Mutating a minibinder against a stress responsive A/B barrel domain protein

The target is a stress responsive A/B barrel domain protein from unclassified Candidatus Fermentibacteria.

Target sequence: MVRHVVMWKVRESGEPGAGPVNALRVKRALESLNGRIPGLKRLEVSVGRSSQPESSEIVLFSEFESMEALEGYREHPAHTAVLPIVRSVCSERRGVDYETD

Starting binder: GSARIRRVTFSGEMSFKDPPWVRDAGELILRRILGPGNDDVLREQLRRFDAQVARARARTSDGEAFFRIILSFLANQ

All structures and binding outcomes here are computed predictions, not measurements.

The first mutant combines S11G and D24H. The binder's Ser11 hydrogen-bonds to target Arg93 and pairs backbones with Gly95, while its Asp24 lies near the like-charged target Glu57. These mutations are expected to lower affinity, and no reliable pose emerges. Glycine may loosen the pairing strand, though histidine could also be responsible.

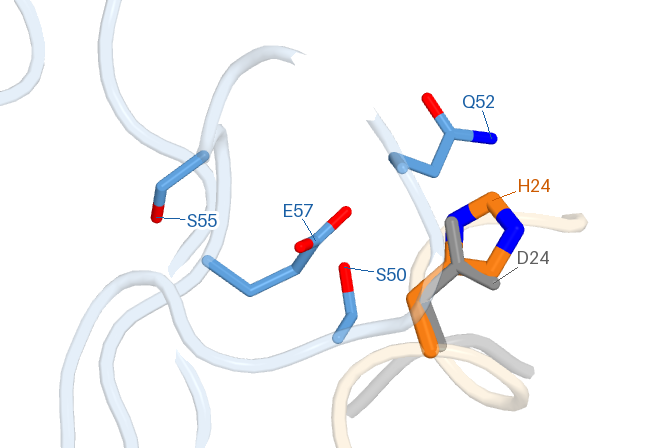
D24H near target Ser50, Gln52, Ser55 and Glu57, with the old side chain gray, the new one orange and target residues blue. Throughout, dashed lines are the polar contacts of just the one model drawn; some don't hold up in repeat predictions, and the text doesn't count them.

Next come W21R, D24R and G26L, all in the binder's first helix. Trp21 packs against target Met7, Trp8, Lys9, Glu92 and Arg94, Asp24 neighbors target Glu57, and Gly26 grazes target Met7. As modeled, the trio appears to impair binding. The placement is uncertain, and no single mutation can be blamed.

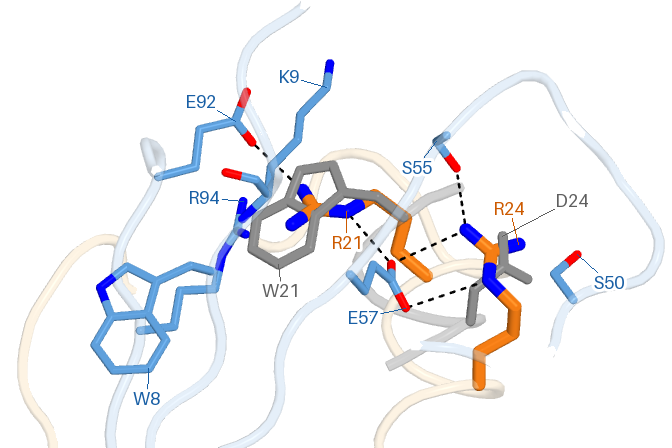
W21R and D24R near target Trp8, Lys9, Glu57, Glu92 and Arg94.

T9S and F10M alter the binder's first strand, where Thr9 pairs backbones with target Asp97 and Phe10 rests on target Val96. This mutant is predicted to bind less tightly than the starting design. It has no dependable pose; perhaps the more flexible side chains support the strand less well.

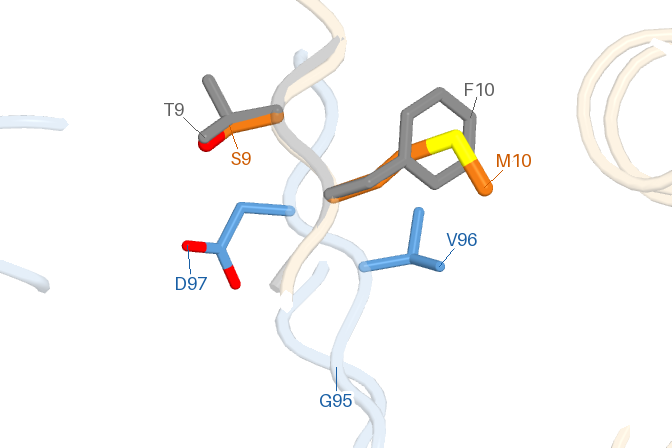
T9S and F10M beside target Gly95, Val96 and Asp97.

Consider R6L, A25R and L28A. The binder's Arg6 pairs backbones with target Glu99 and forms salt bridges with Glu99 and Asp101. Its Ala25 touches target Met7 and Glu57, and its Leu28 covers target Ser46, Val47, Gly48 and Val59. The mutant is dropped, with far weaker predicted binding and no settled pose. Lost salt bridges, crowding and reduced packing could all contribute.

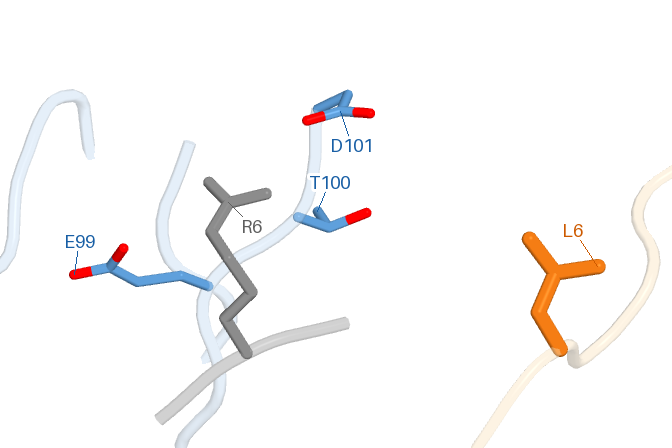
R6L, overlaid on the earlier pose, near target Glu99, Thr100 and Asp101.

Now R7K is paired with W21R. The binder's Arg7 forms a salt bridge with target Glu99, and its Trp21 occupies the patch around target Met7 and Glu92. With both applied, predicted binding is enhanced, and this becomes the best design so far. Lys7 keeps the bridge. Arg21 leaves Met7 but forms salt bridges with target Glu57 and Glu92, despite nearby Arg94, and binder Asp24 no longer shows its charge clash. Better charge matching is a plausible reason, although neither mutation is isolated.

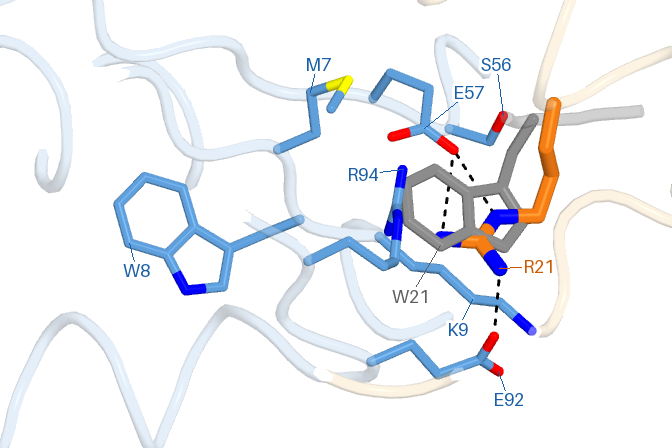
W21R among target Met7, Lys9, Glu57, Glu92 and Arg94.

On that background come I5Q, F16L and R21Y. The binder's Ile5 packs against target Tyr98, its Phe16 has no lasting contact, and its Arg21 holds the salt bridges just described. The set is expected to lower affinity sharply, and the complex cannot be placed reliably. Tyrosine cannot form those bridges, and polar glutamine probably suits Tyr98 less well.

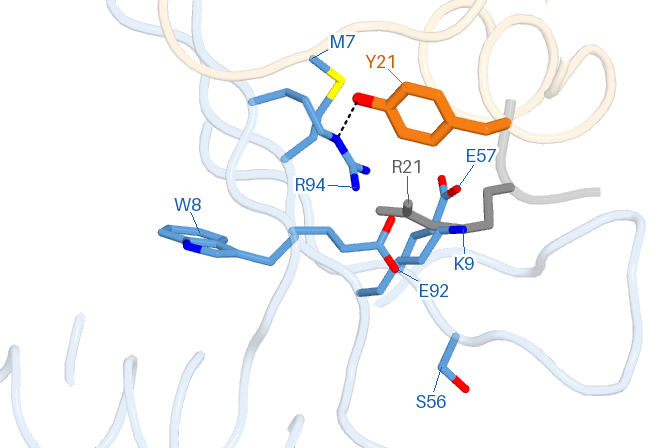
R21Y near target Lys9, Glu57, Glu92 and Arg94.

I33V shortens a binder helix residue that makes no persistent target contact. In the model it appears to enhance binding, so it joins the best design so far. Val33 makes no lasting contact either, leaving the gain unexplained by the interface.

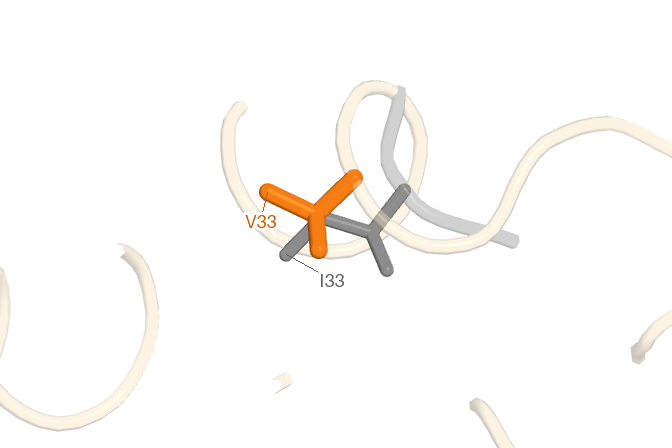
I33V, with no target residue close enough to draw.

A25E replaces the binder alanine that rests against target Met7. Taken alone, this mutant is predicted to bind far less tightly than the best design so far, and its pose is unresolved. In the existing arrangement, glutamate would probably crowd a charge against a nonpolar side chain, near acidic target Glu57.

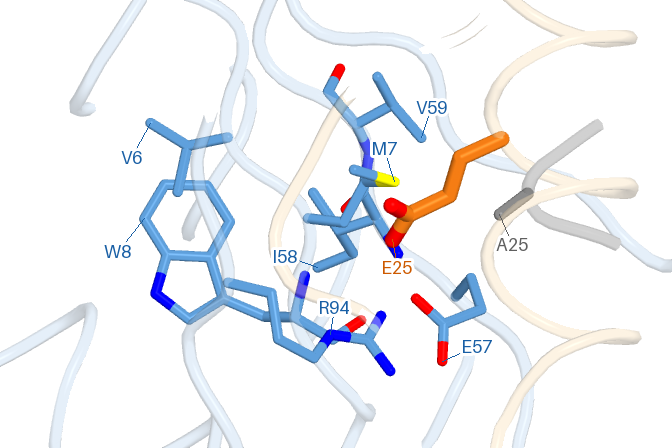
A25E, overlaid on the earlier pose, near target Met7, Glu57, Val59 and Arg94.

Take R32F with F67I. The binder's Arg32 forms a salt bridge with target Glu44, packs on Phe61 and sits near the like-charged Arg42. Its Phe67 contacts target Met7, Arg94 and Gly95. This pair is discarded, as computed binding is much worse, with no trustworthy pose. Losing the bridge or the ring at position 67 could account for it.

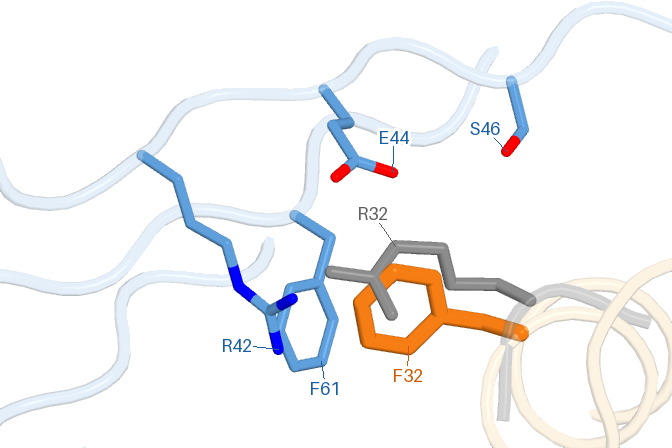
R32F, overlaid on the earlier pose, near target Arg42, Glu44, Ser46 and Phe61.

D18S and P19A change binder helix residues that lack steady target contacts. With these applied, modeled binding is reduced. Binder Ser18 and Asp24 gain hydrogen bonds to target Arg94 and Ser51, respectively. However, binder Arg21 approaches the like-charged target Lys9, and packing against target Glu92, Phe61 and Met7 is lost in places. These costs seem to outweigh the new bonds.

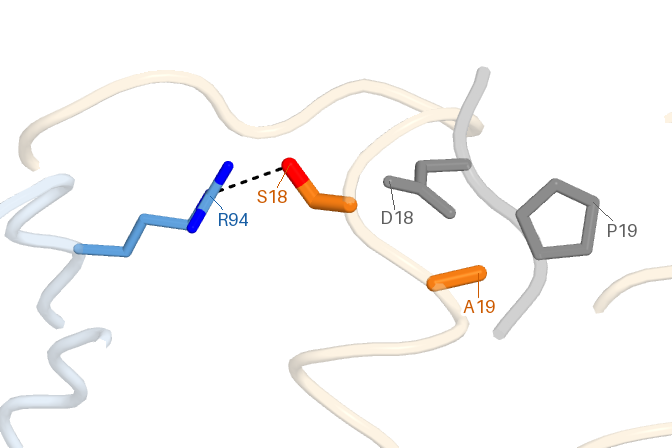
D18S and P19A near target Arg94, with the old binder overlaid on the new pose.

Another mutant joins A25E to R55A. The binder's Ala25 touches target Met7, while Arg55, in its second helix, has no regular contact. The pair is expected to lower affinity greatly. No reliable pose forms, as with A25E alone, so the glutamate is the likelier cause.

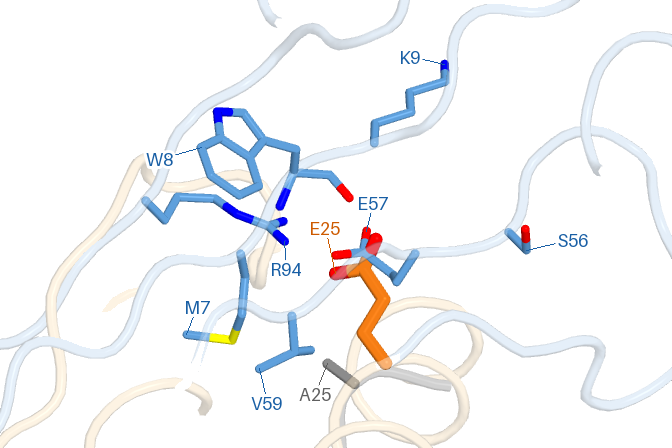
A25E, overlaid on the earlier pose, near target Met7, Lys9, Glu57 and Arg94.

G63D and F66R put charges into a binder loop, replacing residues that currently have no stable target contact. When modeled, they appear to impair binding severely, and the pose is uncertain. The contacts offer no explanation, though the loop's shape might be disturbed.

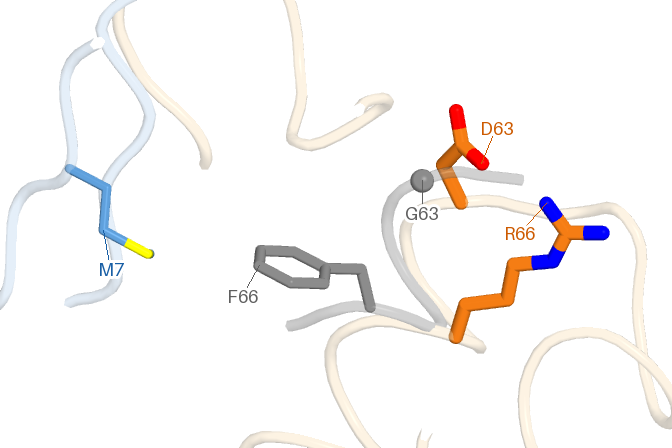
F66R and G63D, overlaid on the earlier pose, with target Met7.

Next are D18S, D24E and A25E. The binder's Asp18 has no consistent contact, its Asp24 packs against target Glu57, and its Ala25 against target Met7. This mutant is predicted to bind far more weakly than the best design so far. It lacks a dependable pose, possibly because adjacent glutamates would face acidic Glu57 in this arrangement.

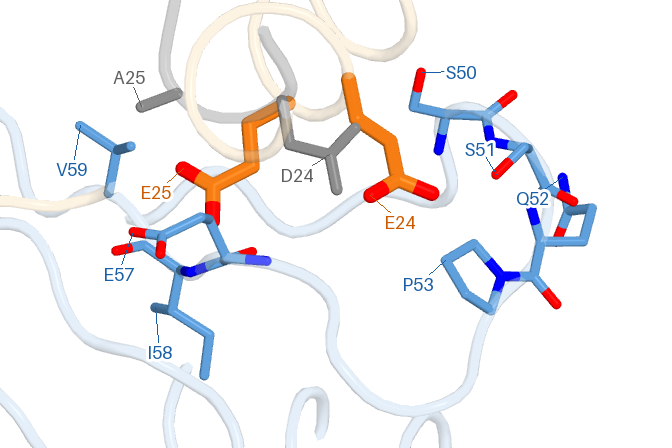
D24E and A25E, overlaid on the earlier pose, near target Ser51, Glu57 and Val59.

G12A is now combined with A25E and F66R. The binder's Gly12 brushes target Arg93 and Arg94, its Ala25 sits on target Met7, and its Phe66 has no lasting contact. All three are kept, since predicted binding improves. The pose shifts: Glu25 forms a salt bridge with target Arg94 despite remaining near Glu57, and binder Glu13 pairs backbones with target Arg93. Ala12 still touches only lightly, and Arg66 grazes target Ser91 and Glu92. In exchange, binder Ile5 leaves target Tyr98, and binder Arg6 loses its backbone pairing and salt bridge with target Glu99. The shift may be what accommodates Glu25, but the credit belongs to the combination.

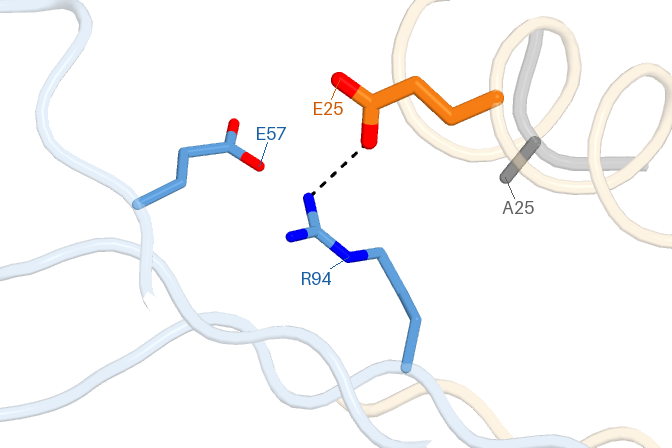
A25E near target Glu57 and Arg94, with the old binder overlaid on the new pose.

From this design come D18S, P19A and L28R. The binder's Asp18 now lies near acidic target Glu92, while its Pro19 and Leu28 have no steady contacts. With the three applied, computed binding is enhanced, and they are carried forward. Ser18 lightly touches Glu92, and Ala19 and Arg28 make no lasting contact. Relieving a repulsion absent from the earlier pose could explain why D18S and P19A fare differently here, although L28R may also matter.

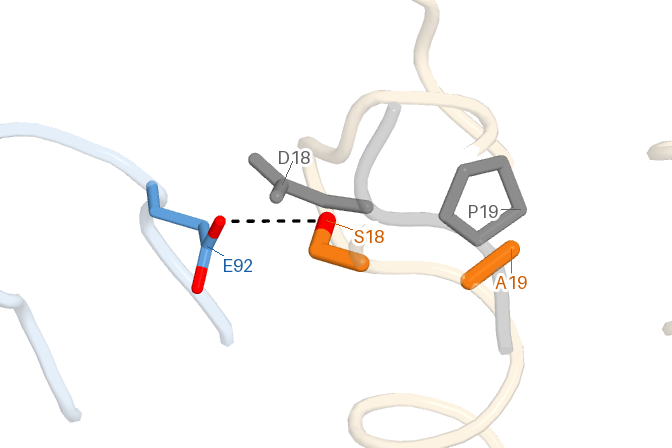
D18S and P19A near target Glu92.

Consider K7M, E13L and L30N. The binder's Lys7 skims target Asp97, Tyr98 and Glu99, its Glu13 pairs backbones with target Arg93, and its Leu30 grazes target Val96. These mutations are expected to lower affinity greatly, leaving no reliable pose. Removing a positive charge near acidic residues may hurt, as may asparagine, which favors helices less than leucine.

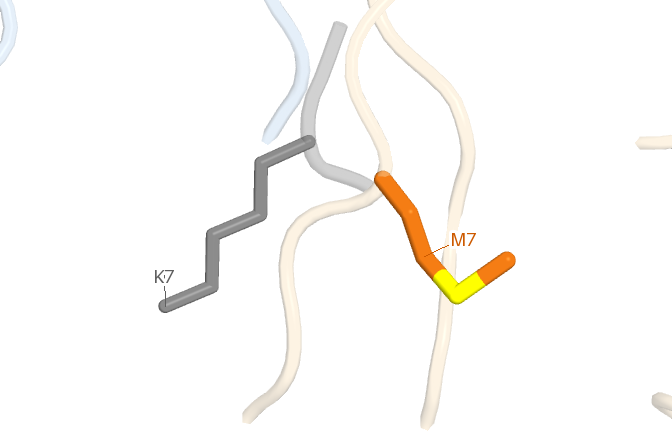
K7M, overlaid on the earlier pose, with no target residue close enough to draw.

The best design overall carries R7K, G12A, D18S, P19A, W21R, A25E, L28R, I33V and F66R. It is predicted to bind far better than the start, with a confidently modeled interface.

Final binder: GSARIRKVTFSAEMSFKSAPRVRDEGERILRRVLGPGNDDVLREQLRRFDAQVARARARTSDGEARFRIILSFLANQ

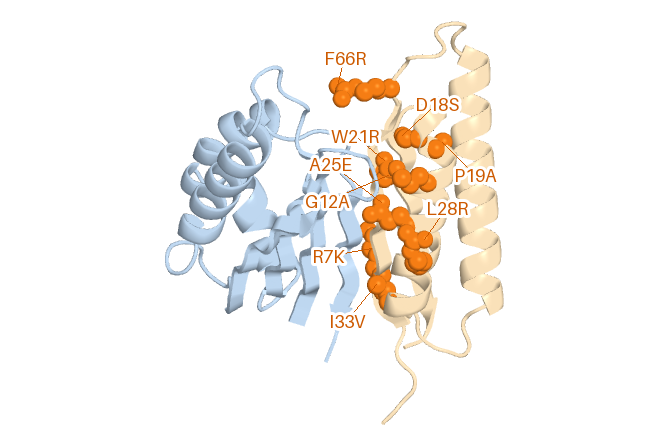
The final complex, with the target pale blue, the binder pale orange and mutated side chains as orange spheres.

For this target, the predictions favor a binder strand whose positions 9, 11 and 13 pair backbones with target Asp97, Gly95 and Arg93, with serine at 11 adding a hydrogen bond and alanine at 12 packing on Arg94. They favor nonpolar side chains over target Val96 and Tyr98, supplied by binder Ile29, Val8 and Val33. Binder Arg4 and Arg6 suit the target's acidic end at Asp101 and Glu99, while binder Arg21 and Glu25 complement target Glu92 and Arg94.

The predictions argue against acidic side chains near target Glu92, and against glutamate at binder position 25 unless the pose lets it reach target Arg94. Mutants that removed the binder's positive charge at position 6, 7, 21 or 32 also fared poorly, though always alongside other mutations.